Designing a small protein binder for L-xylulose reductase

The chemical problem at this site is one of mixed surfaces. The target, a fungal L-xylulose reductase, presents loops rich in small polar groups, helices bearing both charges, and exposed hydrocarbon. A binder must cover the nonpolar parts while replacing the water it strips from the polar ones. All structures and binding effects here are predicted by a model, not measured.

The target sequence is MGKTVATGIETPQPYPQLPEHVMDMFSLKGKVASVTGASGGIGYEVAVAFAQAGANVAMWYNSHSVEEEAEKLSKKYNVTVKAYKCSLTDTKAVEETVQQIKKDFGGRIDIMVANAGVAWDKGPLTELAEKDSELCDKEWQKVLSIDINGVYNAAKSIGPIFKKQGSGSFIATGSMSGHIANVPQLQVAYNTAKAAVIHMCKSLAVEWTGYARANTVSPGYVATPLNAGMDEEMLKKWNTLVPLGRLALPKEMVGAYLYLASNASTYTTGSDILVDGGYCSV

The starting binder, 93 residues long, is GSVTQTGKDGKEYELEFDIFEDDEDEKDKVAFKLYELYEDENGEIEKELLSTAIAPIYFGEDDDNGFVYIKDEEDFIKRVYDSFDIMLYGVQN

This is the structural model for those sequences.
Amino acid sequence: MGKTVATGIETPQPYPQLPEHVMDMFSLKGKVASVTGASGGIGYEVAVAFAQAGANVAMWYNSHSVEEEAEKLSKKYNVTVKAYKCSLTDTKAVEETVQQIKKDFGGRIDIMVANAGVAWDKGPLTELAEKDSELCDKEWQKVLSIDINGVYNAAKSIGPIFKKQGSGSFIATGSMSGHIANVPQLQVAYNTAKAAVIHMCKSLAVEWTGYARANTVSPGYVATPLNAGMDEEMLKKWNTLVPLGRLALPKEMVGAYLYLASNASTYTTGSDILVDGGYCSV
Amino acid sequence: GSVTQTGKDGKEYELEFDIFEDDEDEKDKVAFKLYELYEDENGEIEKELLSTAIAPIYFGEDDDNGFVYIKDEEDFIKRVYDSFDIMLYGVQN
Repeated sequence: MGKTVATGIETPQPYPQLPEHVMDMFSLKGKVASVTGASGGIGYEVAVAFAQAGANVAMWYNSHSVEEEAEKLSKKYNVTVKAYKCSLTDTKAVEETVQQIKKDFGGRIDIMVANAGVAWDKGPLTELAEKDSELCDKEWQKVLSIDINGVYNAAKSIGPIFKKQGSGSFIATGSMSGHIANVPQLQVAYNTAKAAVIHMCKSLAVEWTGYARANTVSPGYVATPLNAGMDEEMLKKWNTLVPLGRLALPKEMVGAYLYLASNASTYTTGSDILVDGGYCSV
Repeated sequence: GSVTQTGKDGKEYELEFDIFEDDEDEKDKVAFKLYELYEDENGEIEKELLSTAIAPIYFGEDDDNGFVYIKDEEDFIKRVYDSFDIMLYGVQN
């Protein structure tokens, strides 16, 4: 009998109770999942997939309501789905929203997906700094505030709940941009923030041993409505950058989130699942 | 605004779009909602929400920063119809 070196929990820890059928390991039936950034894109598709898997889902939005979407999913999959308006950069509002979700869903939250992010669309750092030094500083802080602190706020609020429950899964959205400096988008702040998020979850995974897991999913280039409609020449250019030869659909990301949310991943913590079509491998 | 089109399956669809400034990051975005249109028992047109998306939108001259820019209204409308096609593909498959 001993204790782990990192956090001093007892060894050996007990084995999990797992279903006999492998497909049941992916079930979220009876779980409560909270998904930030759920008004579109990856976050929306994750909320759909979790409802399909039997979870009750809290969908977060800020500027554009998802109340209609939540009602549709609730009826379609016969689970509870509710929408929550919250700014992710307001630490107090995030805490209050998490507590309200806990209250509304019967006193627990099993899964937290931190899927916030904003791009750095100002081009090369030095060019902006030469052109408008104060705007450069302001835009840098804006990206860090949303992309790093938005994830921090979710983790800070959910950690005590996971600890008291003795269980939980925290999943943050990273990026291939947290692994390499991709082109043609020159995004120093975004790339920095996504690398920080990936590493934050490694640190949380260690700290939360004994009661919760923390992981990231790192997407590559994902088709959005507006960018998927770019002209044929531009699309060909982008397709050549990805070994799989195309952008991903948002739906192609959800399997990684479902794996990390479910009992299929009880031995997975501190990991990053890169879903990038091979972009980072070449 | 909104546009409609007939899908390959013969069904009628509507794509609603709303351009807004996101309060969090102060950036322009487009919210899309995709609906199926159908007649109810009384012959009235109803709609069922199928999907939603939000995407950033960049207006003006291309800044050569790797993002996609919309030059004018004609270009925007073309991108709306292209977005319509992509979202329909996603729900039909």

Substitutions are always in the binder, and each trial modifies the running best and is compared with it.

Trial 1. The predicted outcome of D22G+D25E+L49V is a loss of binding. Glycine at loop-adjacent position 22 gives up a hydrogen bond to target S63. Binder E25 leaves target V118 and K142 for S87 and T89, while binder E24 loses its bonds to target N62 and S87. V49 keeps the old contacts, so the rearranged loop is a plausible cause.

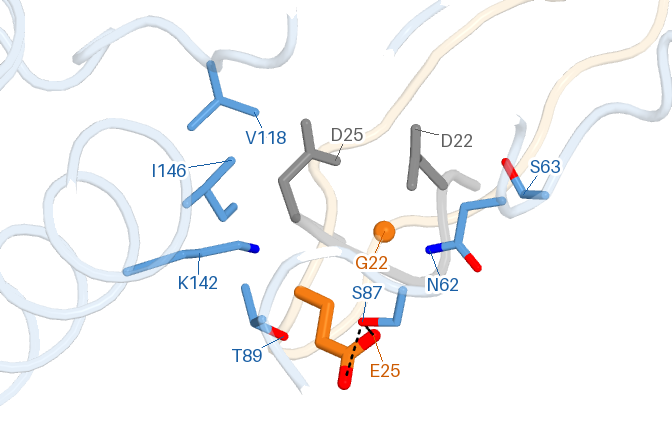
D25E and D22G near target S63, S87, T89 and K142, with old side chains gray, new ones orange and target residues blue. Only one of the repeated predictions is pictured each time, with dashes for its possible hydrogen bonds; the text goes by what most predictions agree on, which may be fewer bonds.

Trial 2. The A31S+Y58N form is predicted to grip the target less tightly. S31, on the third strand, adds a hydrogen bond to target H64. In the binder's loop, however, Y58 both packs against and hydrogen-bonds to target D121, which the shorter asparagine hardly reaches. That loss may outweigh the new bond.

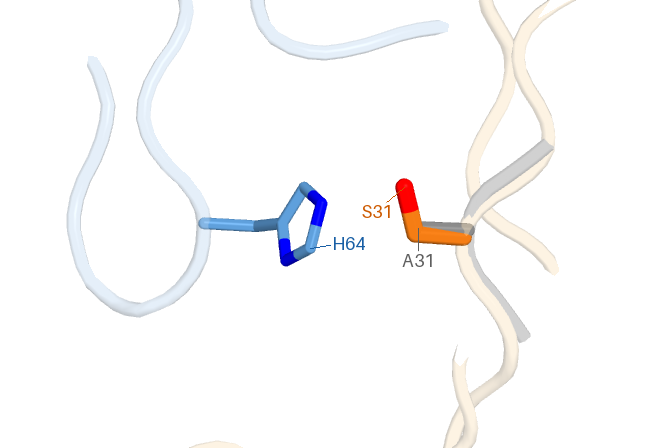
A31S beside target H64.

Trial 3. After Y35K+L49F, the binder is expected to bind about as before. K35 drops the tyrosine's hydrogen bond to target E68. F49, on the fourth strand, trades target E68 for Y44 while staying against E69 and K72. These changes may be minor or may cancel, and the starting design remains the running best.

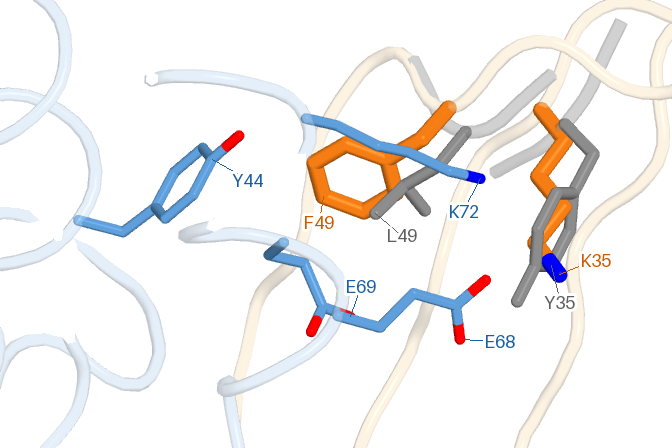
L49F and Y35K with target Y44, E68, E69 and K72.

Trial 4. When you put T52I+E74N into the binder, predicted affinity rises. Like threonine, I52 on the fourth strand lies against target Y44 and E69, but it also covers G40 and makes a backbone-to-backbone hydrogen bond with G41. Isoleucine keeps the branching that suits a strand and adds hydrocarbon, which may seat it closer to these glycines. Helix position 74 has no lasting contact either way, though an indirect contribution remains possible. Both substitutions enter the running best.

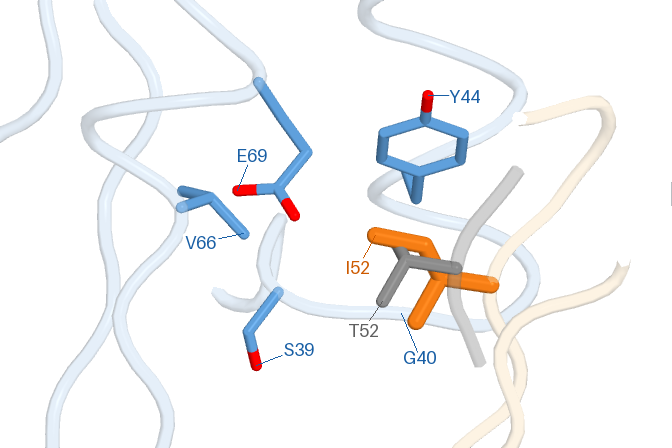
T52I among target S39, G40, Y44 and E69.

Trial 5. The modelled outcome of A53L+I54Q+V68F is a large loss of binding. L53 reaches target P225, and F68 moves from target N227 to M230 and M234. Q54 hydrogen-bonds to target S39, replacing isoleucine's packing against S39, G40 and H64. The whole binder shifts and loses bonds to target N62 and S63, suggesting that the larger side chains do not fit the original arrangement.

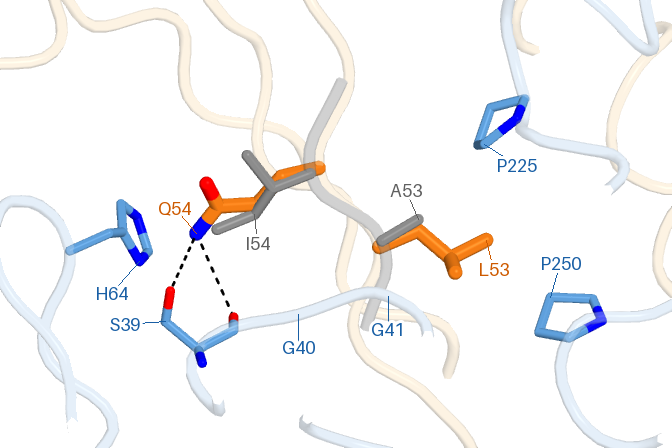
I54Q and A53L near target S39, G40, H64 and P225.

Trial 6. The F20L+V68M form is predicted to grip far less tightly. Beforehand, F20 on the second strand rests on target S63 and H64, and loop residue V68 touches target N227. The variant cannot be placed reliably, so contacts cannot tell us whether the missing ring or the longer methionine is responsible.

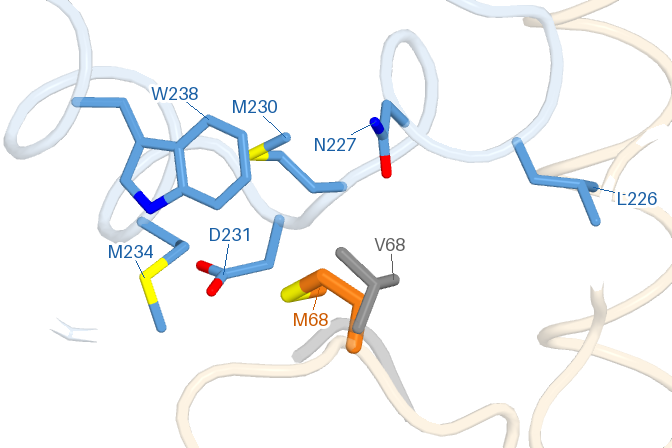
V68M near target L226, N227, M230 and M234.

Trial 7. After I52E+Y58K+G66K, the binder is expected to bind much more loosely, and its position becomes uncertain. Charges replace the isoleucine beside target Y44 and E69, the tyrosine on target D121, and a loop glycine whose backbone bonds to target Q185. Repulsion from E69 and reduced loop flexibility are both possible, but neither is demonstrated.

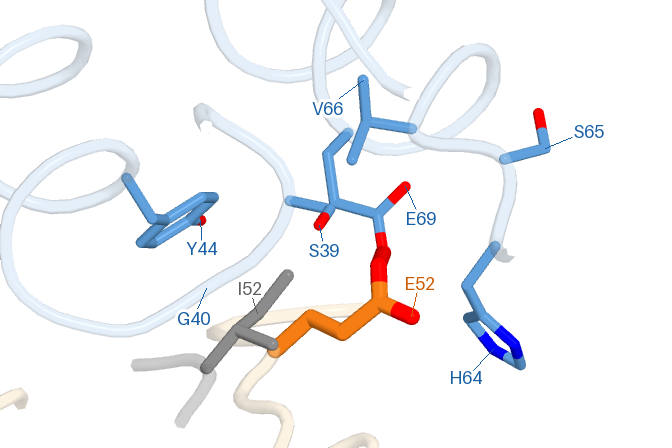
I52E near target G40, Y44 and E69.

Trial 8. With I86W+M87Q in the binder, predicted affinity falls sharply. The original helix residues cover target A228 and the stretch from A223 to P225. Tryptophan adds bulk and glutamine adds polarity at this largely nonpolar patch. Either could interfere, but no dependable bound structure emerges to check.

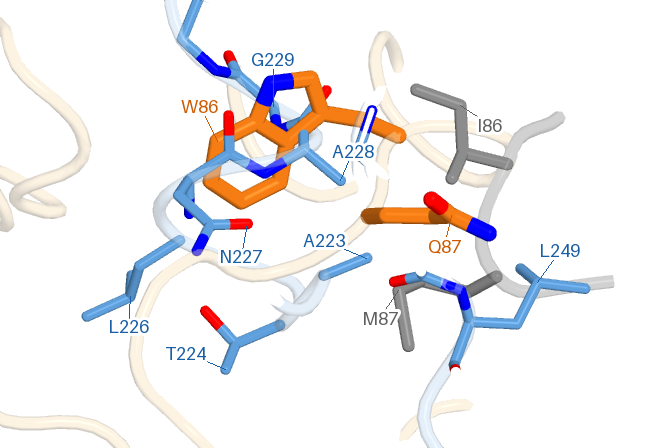
I86W and M87Q, laid onto the earlier design's pose, near target A223, T224 and A228.

Trial 9. The computed outcome of D18E+D22E+M87K is weaker binding. Strand position 18 remains marginal, and E22 bonds to target N62 as well as S63, while binder E24 loses N62. K87 abandons methionine's packing on target A223, T224 and P225, only grazing L249. As with glutamine, a polar tip may suit this patch poorly.

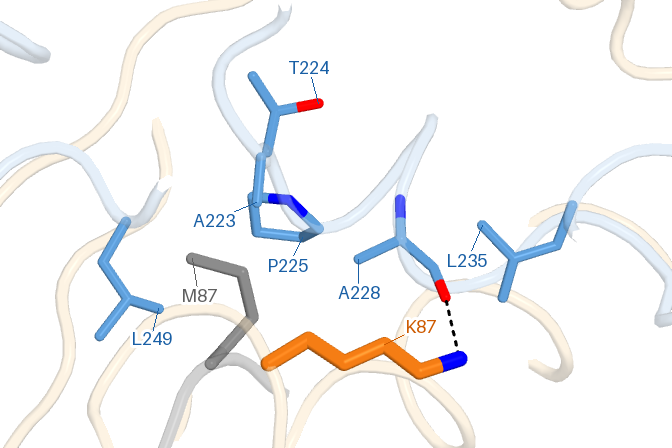
M87K near target A223, T224, P225 and L249.

Trial 10. The F20M+D25N form is predicted to hold the target far more weakly. M20 keeps target H64 but loses S63, and N25 keeps its backbone bond to target K142 but leaves V118. Binder D22 and D23 also lose their bonds to target S63. The ring may help position this loop, although removing a negative charge near K142 could matter too.

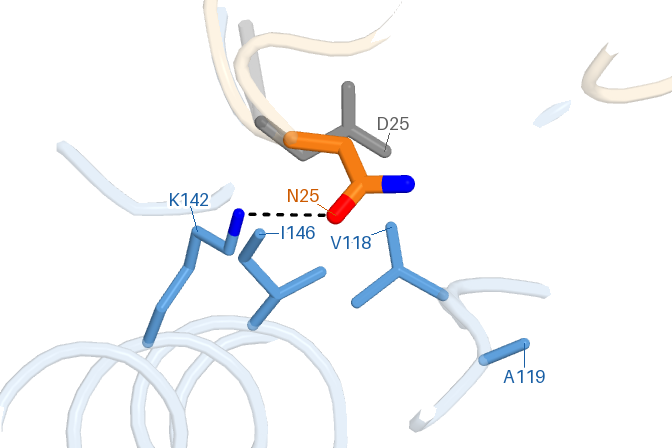
D25N with target V118, A119, K142 and I146.

Trial 11. After E24D+L49M, the binder is expected to bind more loosely. M49 touches target E69 just as leucine does. Loop residue E24 bonds to target N62, S87 and T89 and to the backbone of L88 and T89, and lies against I146. Aspartate retains only N62 and S87. The charge is unchanged, so reach appears to matter.

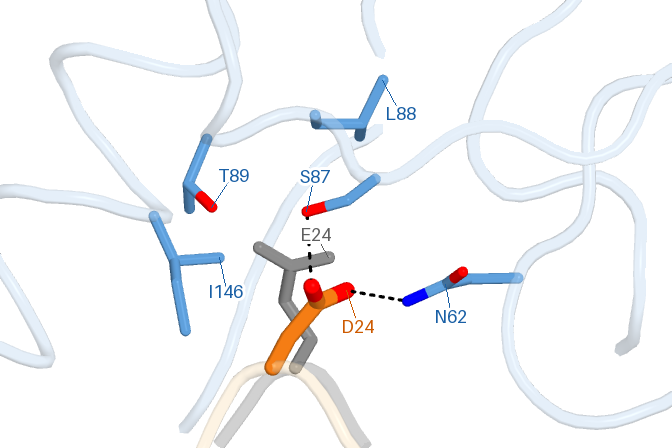
E24D among target N62, S87, L88, T89 and I146.

Trial 12. When you put E24S+K33E into the binder, modelled affinity drops. Serine makes none of glutamate's hydrogen bonds, again suggesting a need for reach. On the third strand, E33 gains a bond to target H64 but turns a salt bridge with target E69 into a meeting of like charges. Both substitutions may contribute.

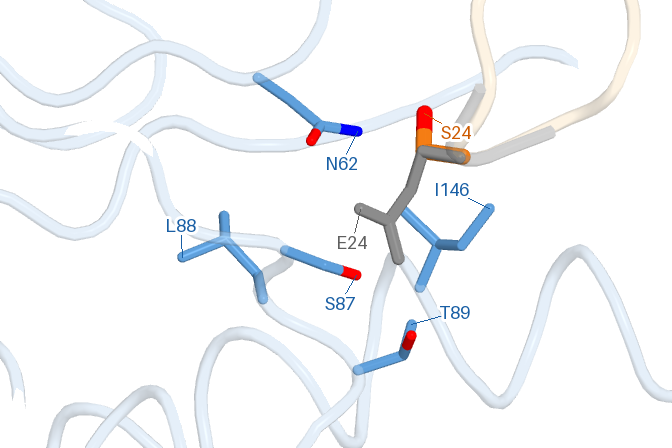
E24S among target N62, S87, T89 and I146.

Trial 13. The predicted outcome of D23S+I57W+I86W is a large loss of binding. S23 adds bonds to target N62 and S63, and W86 spreads from target A228 onto A223, N227, L235 and L247. Yet W57 loses the loop isoleucine's contact with target L226, and binder E24 loses packing on target T89 and I146. The bulky rings may disturb the overall fit despite the extra contacts.

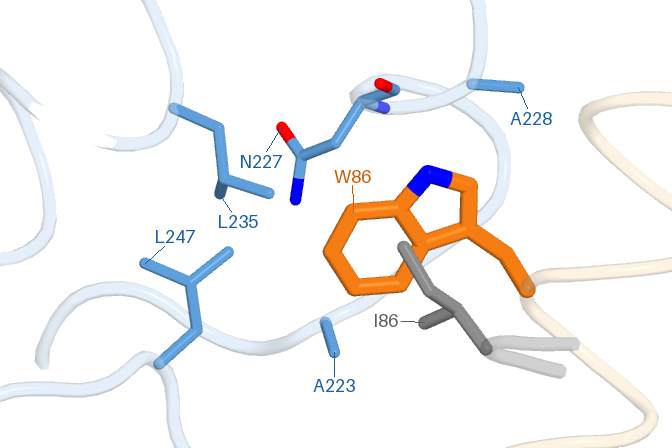
I86W, with the old binder laid onto the new pose, near target A223, N227, A228, L235 and L247.

Trial 14. The A55V+R79Y+G90T form is predicted to grip more tightly. On the fourth strand, V55 covers target P225 and L226, where alanine touches T224. In the helix, Y79 exchanges arginine's contact with target G229 for packing on A228 and a hydrogen bond to the P225 backbone. T90 packs against target L249 and P250 in place of glycine's backbone bond to K251. Fuller coverage of nonpolar surface may explain the gain, though the credit cannot be divided. All three are kept.

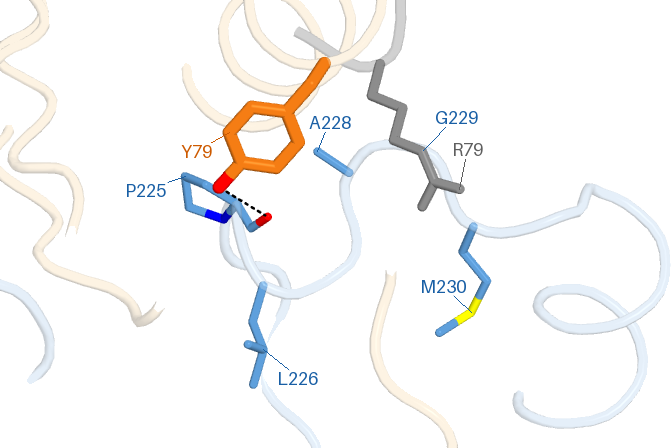
R79Y near target P225, L226, A228 and G229.

The best design overall combines T52I+E74N with A55V+R79Y+G90T. It is predicted to bind much better than the start, with a confidently modelled interface.

Its sequence is GSVTQTGKDGKEYELEFDIFEDDEDEKDKVAFKLYELYEDENGEIEKELLSIAIVPIYFGEDDDNGFVYIKDENDFIKYVYDSFDIMLYTVQN

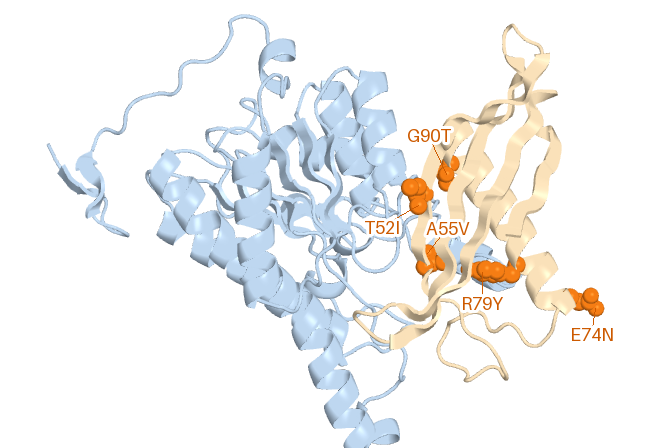
The final complex, with the target pale blue, the binder pale orange and side chains that differ from the start as orange spheres.

What does this target want? At its polar end, the predictions favor a full-length glutamate at binder position 24, reaching target N62 and S87 through T89, supported by F20, D22, D23 and D25. They also favor keeping binder K33 opposite target E69 and binder Y58 on target D121.

Along the binder's fourth strand, they favor branched hydrocarbons: I52 and I54 over the target's S39 to Y44 region, and V55 on target P225 and L226. In the binder's helix, they favor Y79, I86 and M87 against target A223 to A228, with T90 on target L249 and P250.

The changes to avoid are shortening binder E24, removing the rings at 20 or 58, putting charge at 52 or a polar tip at 54 or 87, and enlarging 68 or 86. Each was tested alongside other substitutions, so these cautions are inferences from the predictions.